The target is a RelE/ParE family toxin from a type II toxin-antitoxin system.

Target sequence: MPKLNKRAVVIQDLIDIATYISQDNLDAGDRFLYAVEATFQQIAKLPGIGRFSGFTHPRLTQVRQFPVKGFKNYLIYYQVQEDIIDIMHVFQGSQNIPTILQQELKEEDQE

The site is mostly helical, with hydrophobic side chains lying among polar and acidic ones. The binder is a nanobody, numbered sequentially along its chain rather than by an antibody scheme.

Starting nanobody: QVQLQESGGGLVQAGGSLRLSCAASGNPGSFDYRGWYRQAPGKEREFVAAIIREILLYYADSVKGRFTISRDNAKNTVYLQMNSLKPEDTAVYYCASRFGRYWGQGTQVTVSS

Backbone model:
Amino acid sequence: MPKLNKRAVVIQDLIDIATYISQDNLDAGDRFLYAVEATFQQIAKLPGIGRFSGFTHPRLTQVRQFPVKGFKNYLIYYQVQEDIIDIMHVFQGSQNIPTILQQELKEEDQE
Amino acid sequence: QVQLQESGGGLVQAGGSLRLSCAASGNPGSFDYRGWYRQAPGKEREFVAAIIREILLYYADSVKGRFTISRDNAKNTVYLQMNSLKPEDTAVYYCASRFGRYWGQGTQVTVSS
């Protein structure tokens, strides 16, 4: 079975989103966290379920996206490397995703 | 309506351990999120760990492997076991429910070198 790896930043993504959503509905933050974890398991069982994001940067061409079940505006961005599923971010779909990911690649190169 | 009381803070040497408690009283509702946050002097409050029911556990990267969050439903109390403490862990630790809608008053943790 492929191993699912969540980057450290993903934990902060999840807490930030759940906090934001919870302001709108009393139990929505909890429901989001359950939904995203269930969706991660879906991706683990079928890594190709997400569509390619279509990013043109050479290091992002294999990034896939898949919506969180029940929270369609929130997308899981991930890539598949043999037996490892690399969960990179969870973002609201309206964010400028390619710019954010490209900036993170620059920061990783500089360390 | 919801009251959270932290306890268990104190002074400890680096490498030591402490266990924080967060007891909930009043009318906590049906929401099960309980989180620990901390704030060092001059810094913004930051996320440490959270538990939802007894199923979902989240840890900040800086504490992963050293801190363990757990829950005692009979006492409506959440615990933070802090091992291998470092001076960088020095802060006021806050318990929160409902993703920060309700906060405790905080408990000081001081880790000496």
């Amino acid at each position: 079975m492929p191993k699912l790896n969540k980057r450290a930043v993903v934990i902060q993504d999840l807490i930030d989103i759940a906090t934001y959503i919870s302001q709108d509905n009393l139990d929505a933050g909890d429901r989001f966290l359950y939904a995203v974890e269930a969706t991660f398991q879906q991706i683990a069982k079928l890594p190709g379920i997400g569509r390619f994001s279509g990013f043109t940067h050479p290091r992002l061409t294999q990034v896939r996206q898949f919506p969180v079940k029940g929270f369609k505006n929130y997308l899981i961005y991930y890539q598949v490397q043999e037996d490892i599923i690399d969960i990179m971010h969870v973002f609201q779909g309206s964010q400028n995703i390619p710019t954010i990911l490209q900036q993170e690649l620059k920061e990783e190169d500089q360390e | 309506q919801v009251q959270l009381q932290e306890s268990g803070g104190g002074l400890v040497q680096a490498g030591g351990s402490l266990r924080l408690s967060c007891a909930a009283s009043g009318n906590p509702g049906s929401f099960d999120y309980r989180g620990w946050y901390r704030q060092a002097p001059g810094k913004e409050r930051e996320f440490v760990a959270a538990i939802i029911r007894e199923i979902l556990l989240y840890y900040a990267d800086s504490v992963k492997g050293r801190f363990t969050i757990s829950r005692d439903n009979a006492k409506n109390t959440v615990y933070l076991q802090m091992n291998s403490l470092k001076p960088e862990d020095t802060a006021v630790y806050y318990c929160a429910s409902r993703f920060g809608r309700y906060w405790g008053q905080g408990t000081q943790v001081t880790v000496s070198s």

None of these binders was made or tested, so all structures and binding effects are predictions. Each step mutates the incumbent, the best design so far. Residues belong to the binder unless marked as the target's.

## Step 1: Y33→I/R101→I

Y33 in CDR1 grazes target I15 and D30, while R101 in CDR3 brushes target S22, Q23 and L26. The predicted verdict is a greatly impaired binder. No reliable pose emerges, and such light original contacts do not explain the loss.

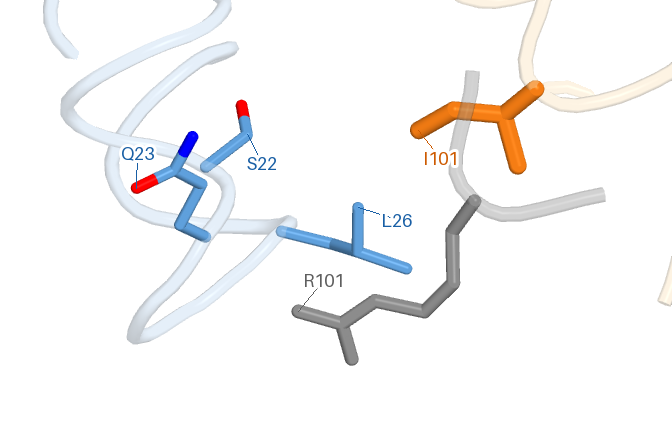
R101→I beside target S22, Q23 and L26, with the old side chain gray, the new one orange and target residues blue. The close-ups each come from a single predicted structure, whose polar contacts are dashed; the text follows the consensus of the predictions, so the two can differ.

## Step 2: Y58→I/F99→Q

Y58 in CDR2 rests against target I11, L14, I15 and L33 and hydrogen-bonds to target E37. F99 in CDR3 covers target A18, T19, S22, G29, D30 and L33. With both mutations, the binder is predicted to bind far more loosely. It cannot be placed confidently, probably because two broad aromatic contacts go at once.

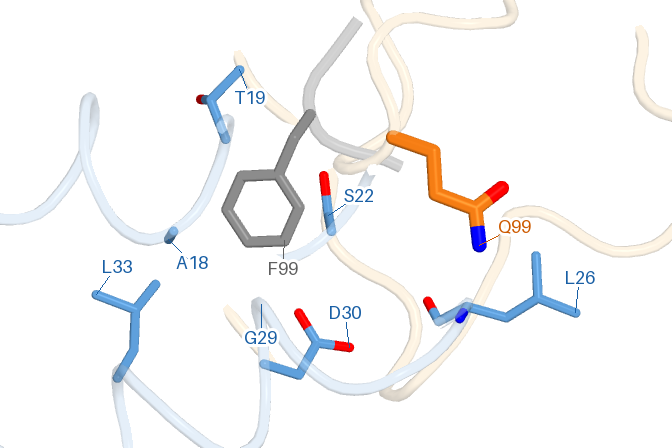
F99→Q laid onto the earlier pose, among target A18, T19, S22, L26, G29, D30 and L33.

## Step 3: Y33→E/E54→G

Y33 lightly touches target I15 and D30, and E54 in CDR2 has no lasting contact. Swapped in, the pair boosts predicted binding and gives the new incumbent.

E33 only skims target D30 and G54 makes no steady contact, but I52 now packs against target D30. Removing a bulky ring or freeing the backbone may let CDR2 settle better, though neither mutation is tried alone.

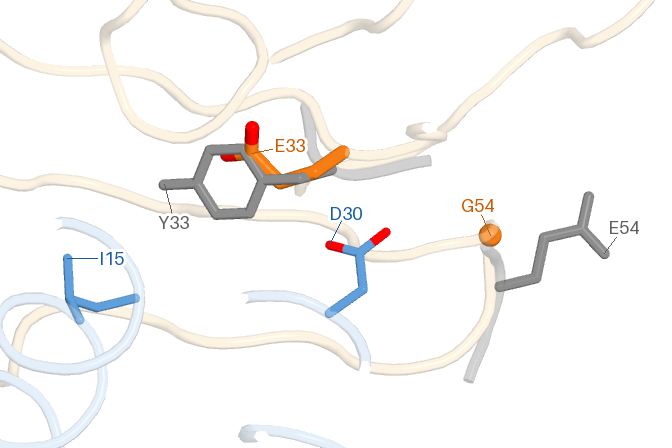
Y33→E/E54→G, with target I15 and D30.

## Step 4: I52→F/R53→H

In CDR2, I52 sits against target D30 and L33, while R53 forms a salt bridge with target D30 and leans on target Y34. The variant is expected to lose much of its affinity. Its placement is uncertain. Histidine, shorter and mostly neutral, would struggle to keep the salt bridge, and phenylalanine may crowd the loop.

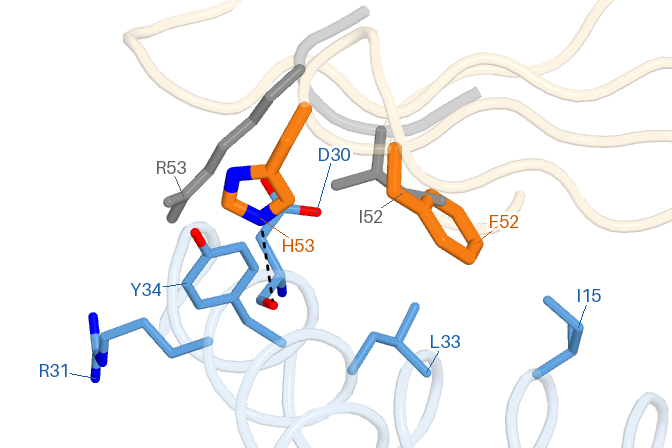
I52→F/R53→H, with target I15, D30, R31, L33 and Y34.

## Step 5: D32→F/G100→Q

D32 in CDR1 just reaches target D30, and G100 in CDR3 has no stable partner. The computed verdict is a much poorer binder. No dependable pose results, and the old contacts offer no clear reason.

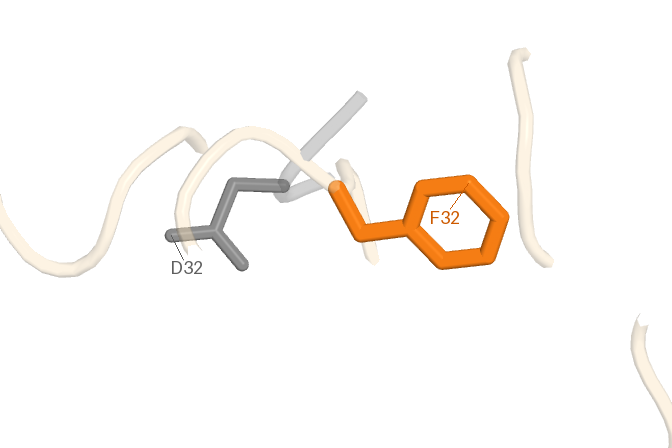
D32→F laid onto the earlier pose, with no target residue near enough to draw.

## Step 6: I55→G/G100→Q

I55 in CDR2 brushes target Y34, while G100 has no steady contact. With these mutations, the binder is predicted to bind more tightly, and it becomes the incumbent.

Q100 packs against target T19 and hydrogen-bonds to it. R53 trades its packing on target Y34 for a backbone hydrogen bond, G54 gains one to the same residue, and framework F47 reaches target I11. Glutamine's amide suits a threonine hydroxyl, and glycine may help CDR2 turn, so either could contribute. Since Q100 is tolerated here, D32→F becomes the likelier cause of the loss in step 5.

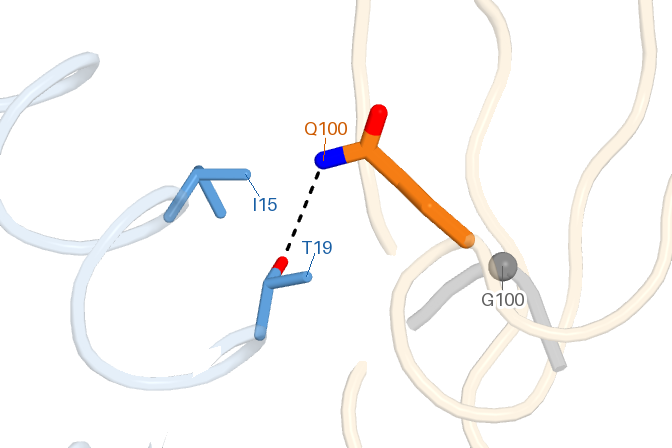
G100→Q, with target I15 and T19.

## Step 7: I52→F/R53→H

I52 still lies against target D30 and L33, but R53 now has a backbone hydrogen bond to target Y34. In this incumbent too, the pair severely impairs predicted binding. Again no pose is convincing, which suggests that the salt bridge alone does not explain step 4.

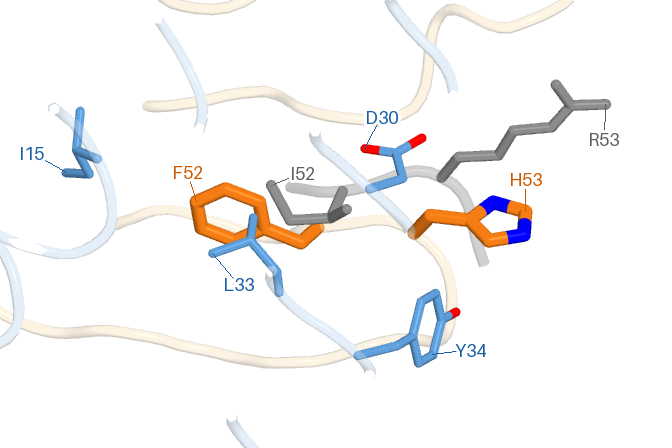
I52→F/R53→H, with target I15, D30, L33 and Y34.

## Step 8: D32→F/F99→A

D32 now has no steady contact, while F99 spans target A18, T19, S22, G29, D30 and L33. The variant is expected to lose affinity.

F32 finds no partner. A99 keeps only target S22 and adds a backbone hydrogen bond to target Q23. Y58 picks up target I15, but Q100 loses its bond to target T19. A methyl group probably leaves most of the ring's space empty.

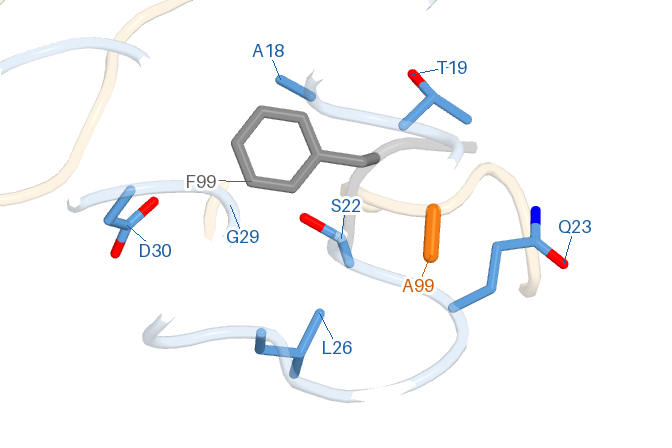
F99→A, with target A18, T19, S22, Q23, L26, G29 and D30.

## Step 9: D32→F/I52→F

D32 lacks a stable partner, and I52 touches target D30 and L33. The predicted verdict is an impaired binder.

F32 stays unengaged, F52 exchanges target D30 for I15, and F99 adds target L26. The ring at 52 may fit less well than isoleucine, though F32 could share the blame. The loss is milder than in step 7, hinting that R53→H does harm there.

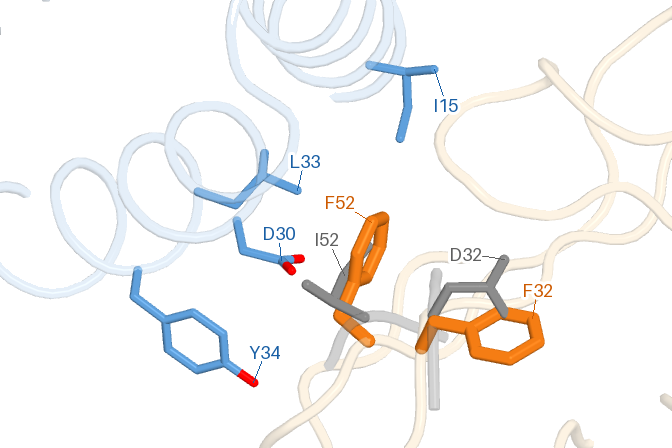
D32→F/I52→F, with target I15, D30, L33 and Y34.

## Step 10: F31→I/L56→M

F31 in CDR1 makes no lasting contact. L56 in CDR2 lies across target L33, Y34 and E37, with a backbone hydrogen bond to that tyrosine. Once mutated, the binder is predicted to bind about as before, and the incumbent stays.

I31 remains unengaged, and M56 keeps all of leucine's contacts, presumably because it offers similar hydrophobic reach. R53 gains packing and a backbone hydrogen bond with target D30, while G54 loses its bond to target Y34.

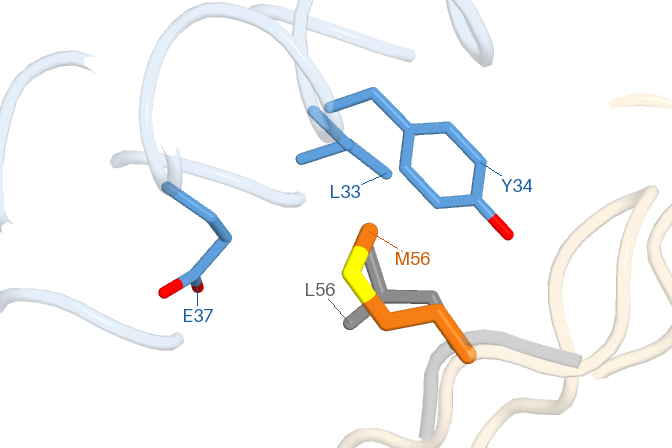
L56→M, with target L33, Y34 and E37.

## Step 11: R98→A/F99→M

R98 in CDR3 rests on target loop residue L26, and F99 fills the patch around target A18 and G29. Put into the incumbent, the pair sharply weakens modelled binding. No trustworthy pose remains. Alanine likely falls short of the loop, and flexible methionine may replace a flat ring poorly, but their effects cannot be separated.

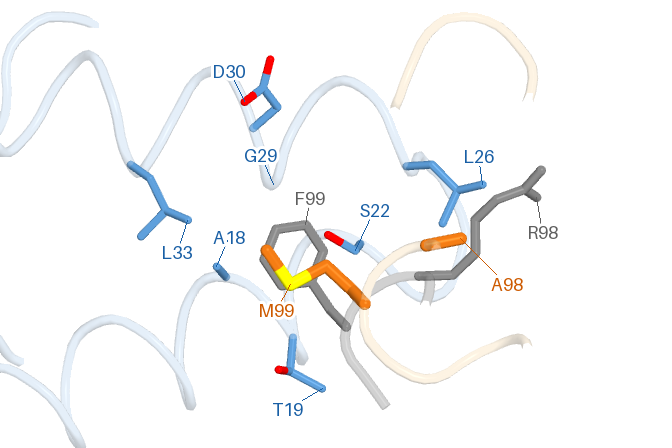
R98→A/F99→M, with target A18, T19, S22, L26, G29, D30 and L33.

## Step 12: R53→H/F99→A

R53 has its backbone hydrogen bond to target Y34, and F99 covers the patch around target A18 and G29. The variant is expected to suffer a large loss of affinity. Its pose is unresolved, perhaps because CDR2 and CDR3 are disturbed together.

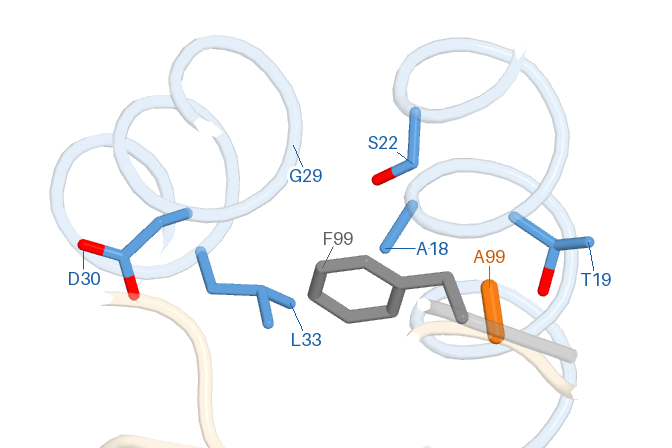
F99→A, with target A18, T19, S22, G29, D30 and L33.

## Step 13: L56→M/F99→A

L56 contacts target L33, Y34 and E37, and F99 occupies its helical patch. The computed verdict is a severely impaired binder.

M56 keeps its packing, but A99 reaches only target S22 and Q23. Hydrogen bonds from positions 54 and 56 to target Y34, and from Q100 to target T19, disappear. New contacts, including a salt bridge from R98 to target D30, do not compensate. As M56 is tolerated in step 10, the missing ring is the likelier cause.

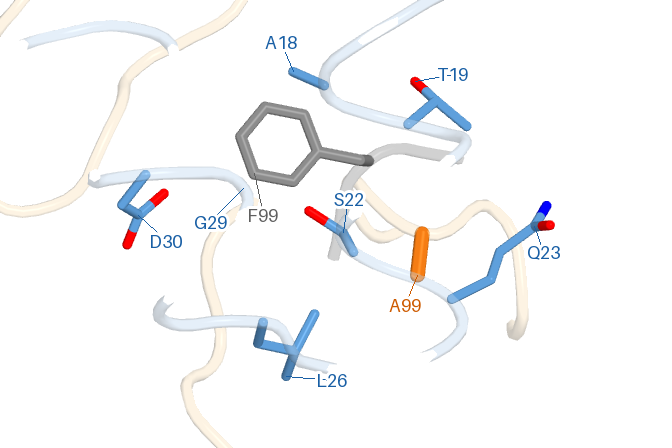
F99→A, with target A18, T19, S22, Q23, L26, G29 and D30.

## Step 14: G55→I/F99→W

G55 skims target Y34, and F99 lies over the patch around target A18 and G29. With both replaced, the binder is predicted to bind more loosely.

W99 covers much the same surface, adds target I15 and hydrogen-bonds to target D30. I55 only brushes target Y34, to which R53 and G54 lose their backbone bonds, and F47 leaves target I11. This reverses several gains of step 6, suggesting that G55 supports them, although tryptophan's bulk may also matter.

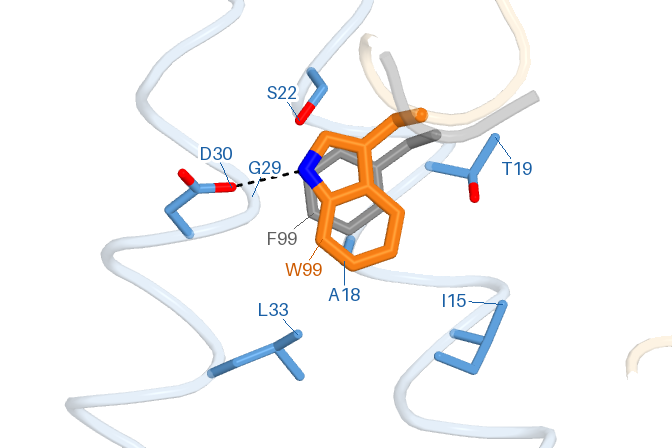
F99→W, with target I15, A18, T19, S22, G29, D30 and L33.

## Step 15: L56→V/Y58→H

L56 and Y58 share target L33 and E37, with Y58 hydrogen-bonding to that glutamate and extending to target I11 and L14. Swapped into the incumbent, the pair greatly impairs predicted binding. No credible pose is found. Both replacements are shorter and probably leave this largely hydrophobic surface poorly covered.

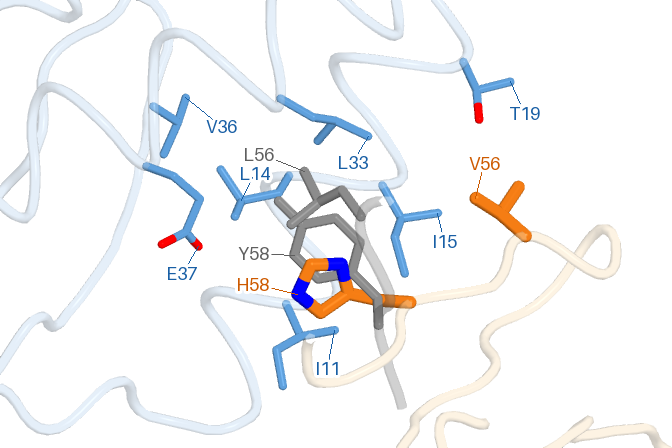
L56→V/Y58→H, with target I11, L14, I15, T19, L33, V36 and E37.

## Step 16: G55→N/L56→V

G55 grazes target Y34, while L56 spans target L33, Y34 and E37. The variant is expected to lose a great deal of affinity.

N55 has no steady contact, V56 retains only target E37, and I52 leaves target D30. Short, β-branched valine likely lacks the reach of leucine or methionine, and asparagine may restrict the turn.

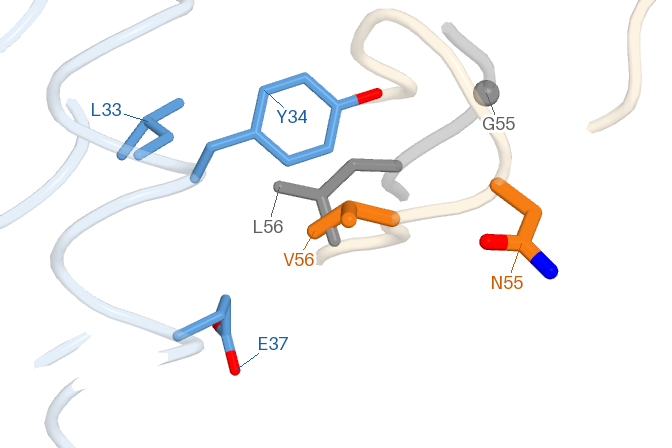
G55→N/L56→V, with target L33, Y34 and E37.

## The resulting design

The best design carries Y33→E/E54→G/I55→G/G100→Q, from steps 3 and 6. It is predicted to bind far better than the start, with moderate confidence in the modelled interface.

Final nanobody: QVQLQESGGGLVQAGGSLRLSCAASGNPGSFDERGWYRQAPGKEREFVAAIIRGGLLYYADSVKGRFTISRDNAKNTVYLQMNSLKPEDTAVYYCASRFQRYWGQGTQVTVSS

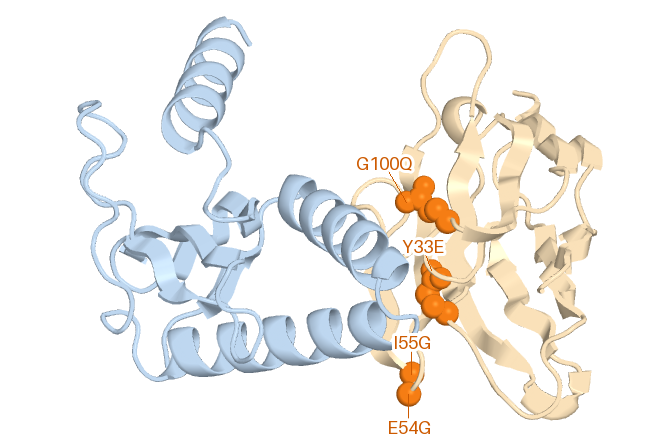
The final complex, with the target pale blue, the binder pale orange and side chains that differ from the start as orange spheres.

## What the target wants

The predictions favor two aromatic anchors: Y58 across target I11, L14 and L33, bonded to target E37, and F99 over the patch around target A18 and G29. They also favor isoleucine at 52 and leucine or methionine at 56, both against target L33. Glycines at 54 and 55 appear to help CDR2 form backbone bonds to target Y34, and glutamine at 100 gives target T19 a polar partner. Around this core, F47 covers target I11 and I15, D61 meets target A8, and R98 meets target L26.

Because the mutations come in pairs, individual blame is inferred. The predictions argue against replacing F99, shortening 56 or 58, and placing phenylalanine at 32 or 52 or histidine at 53.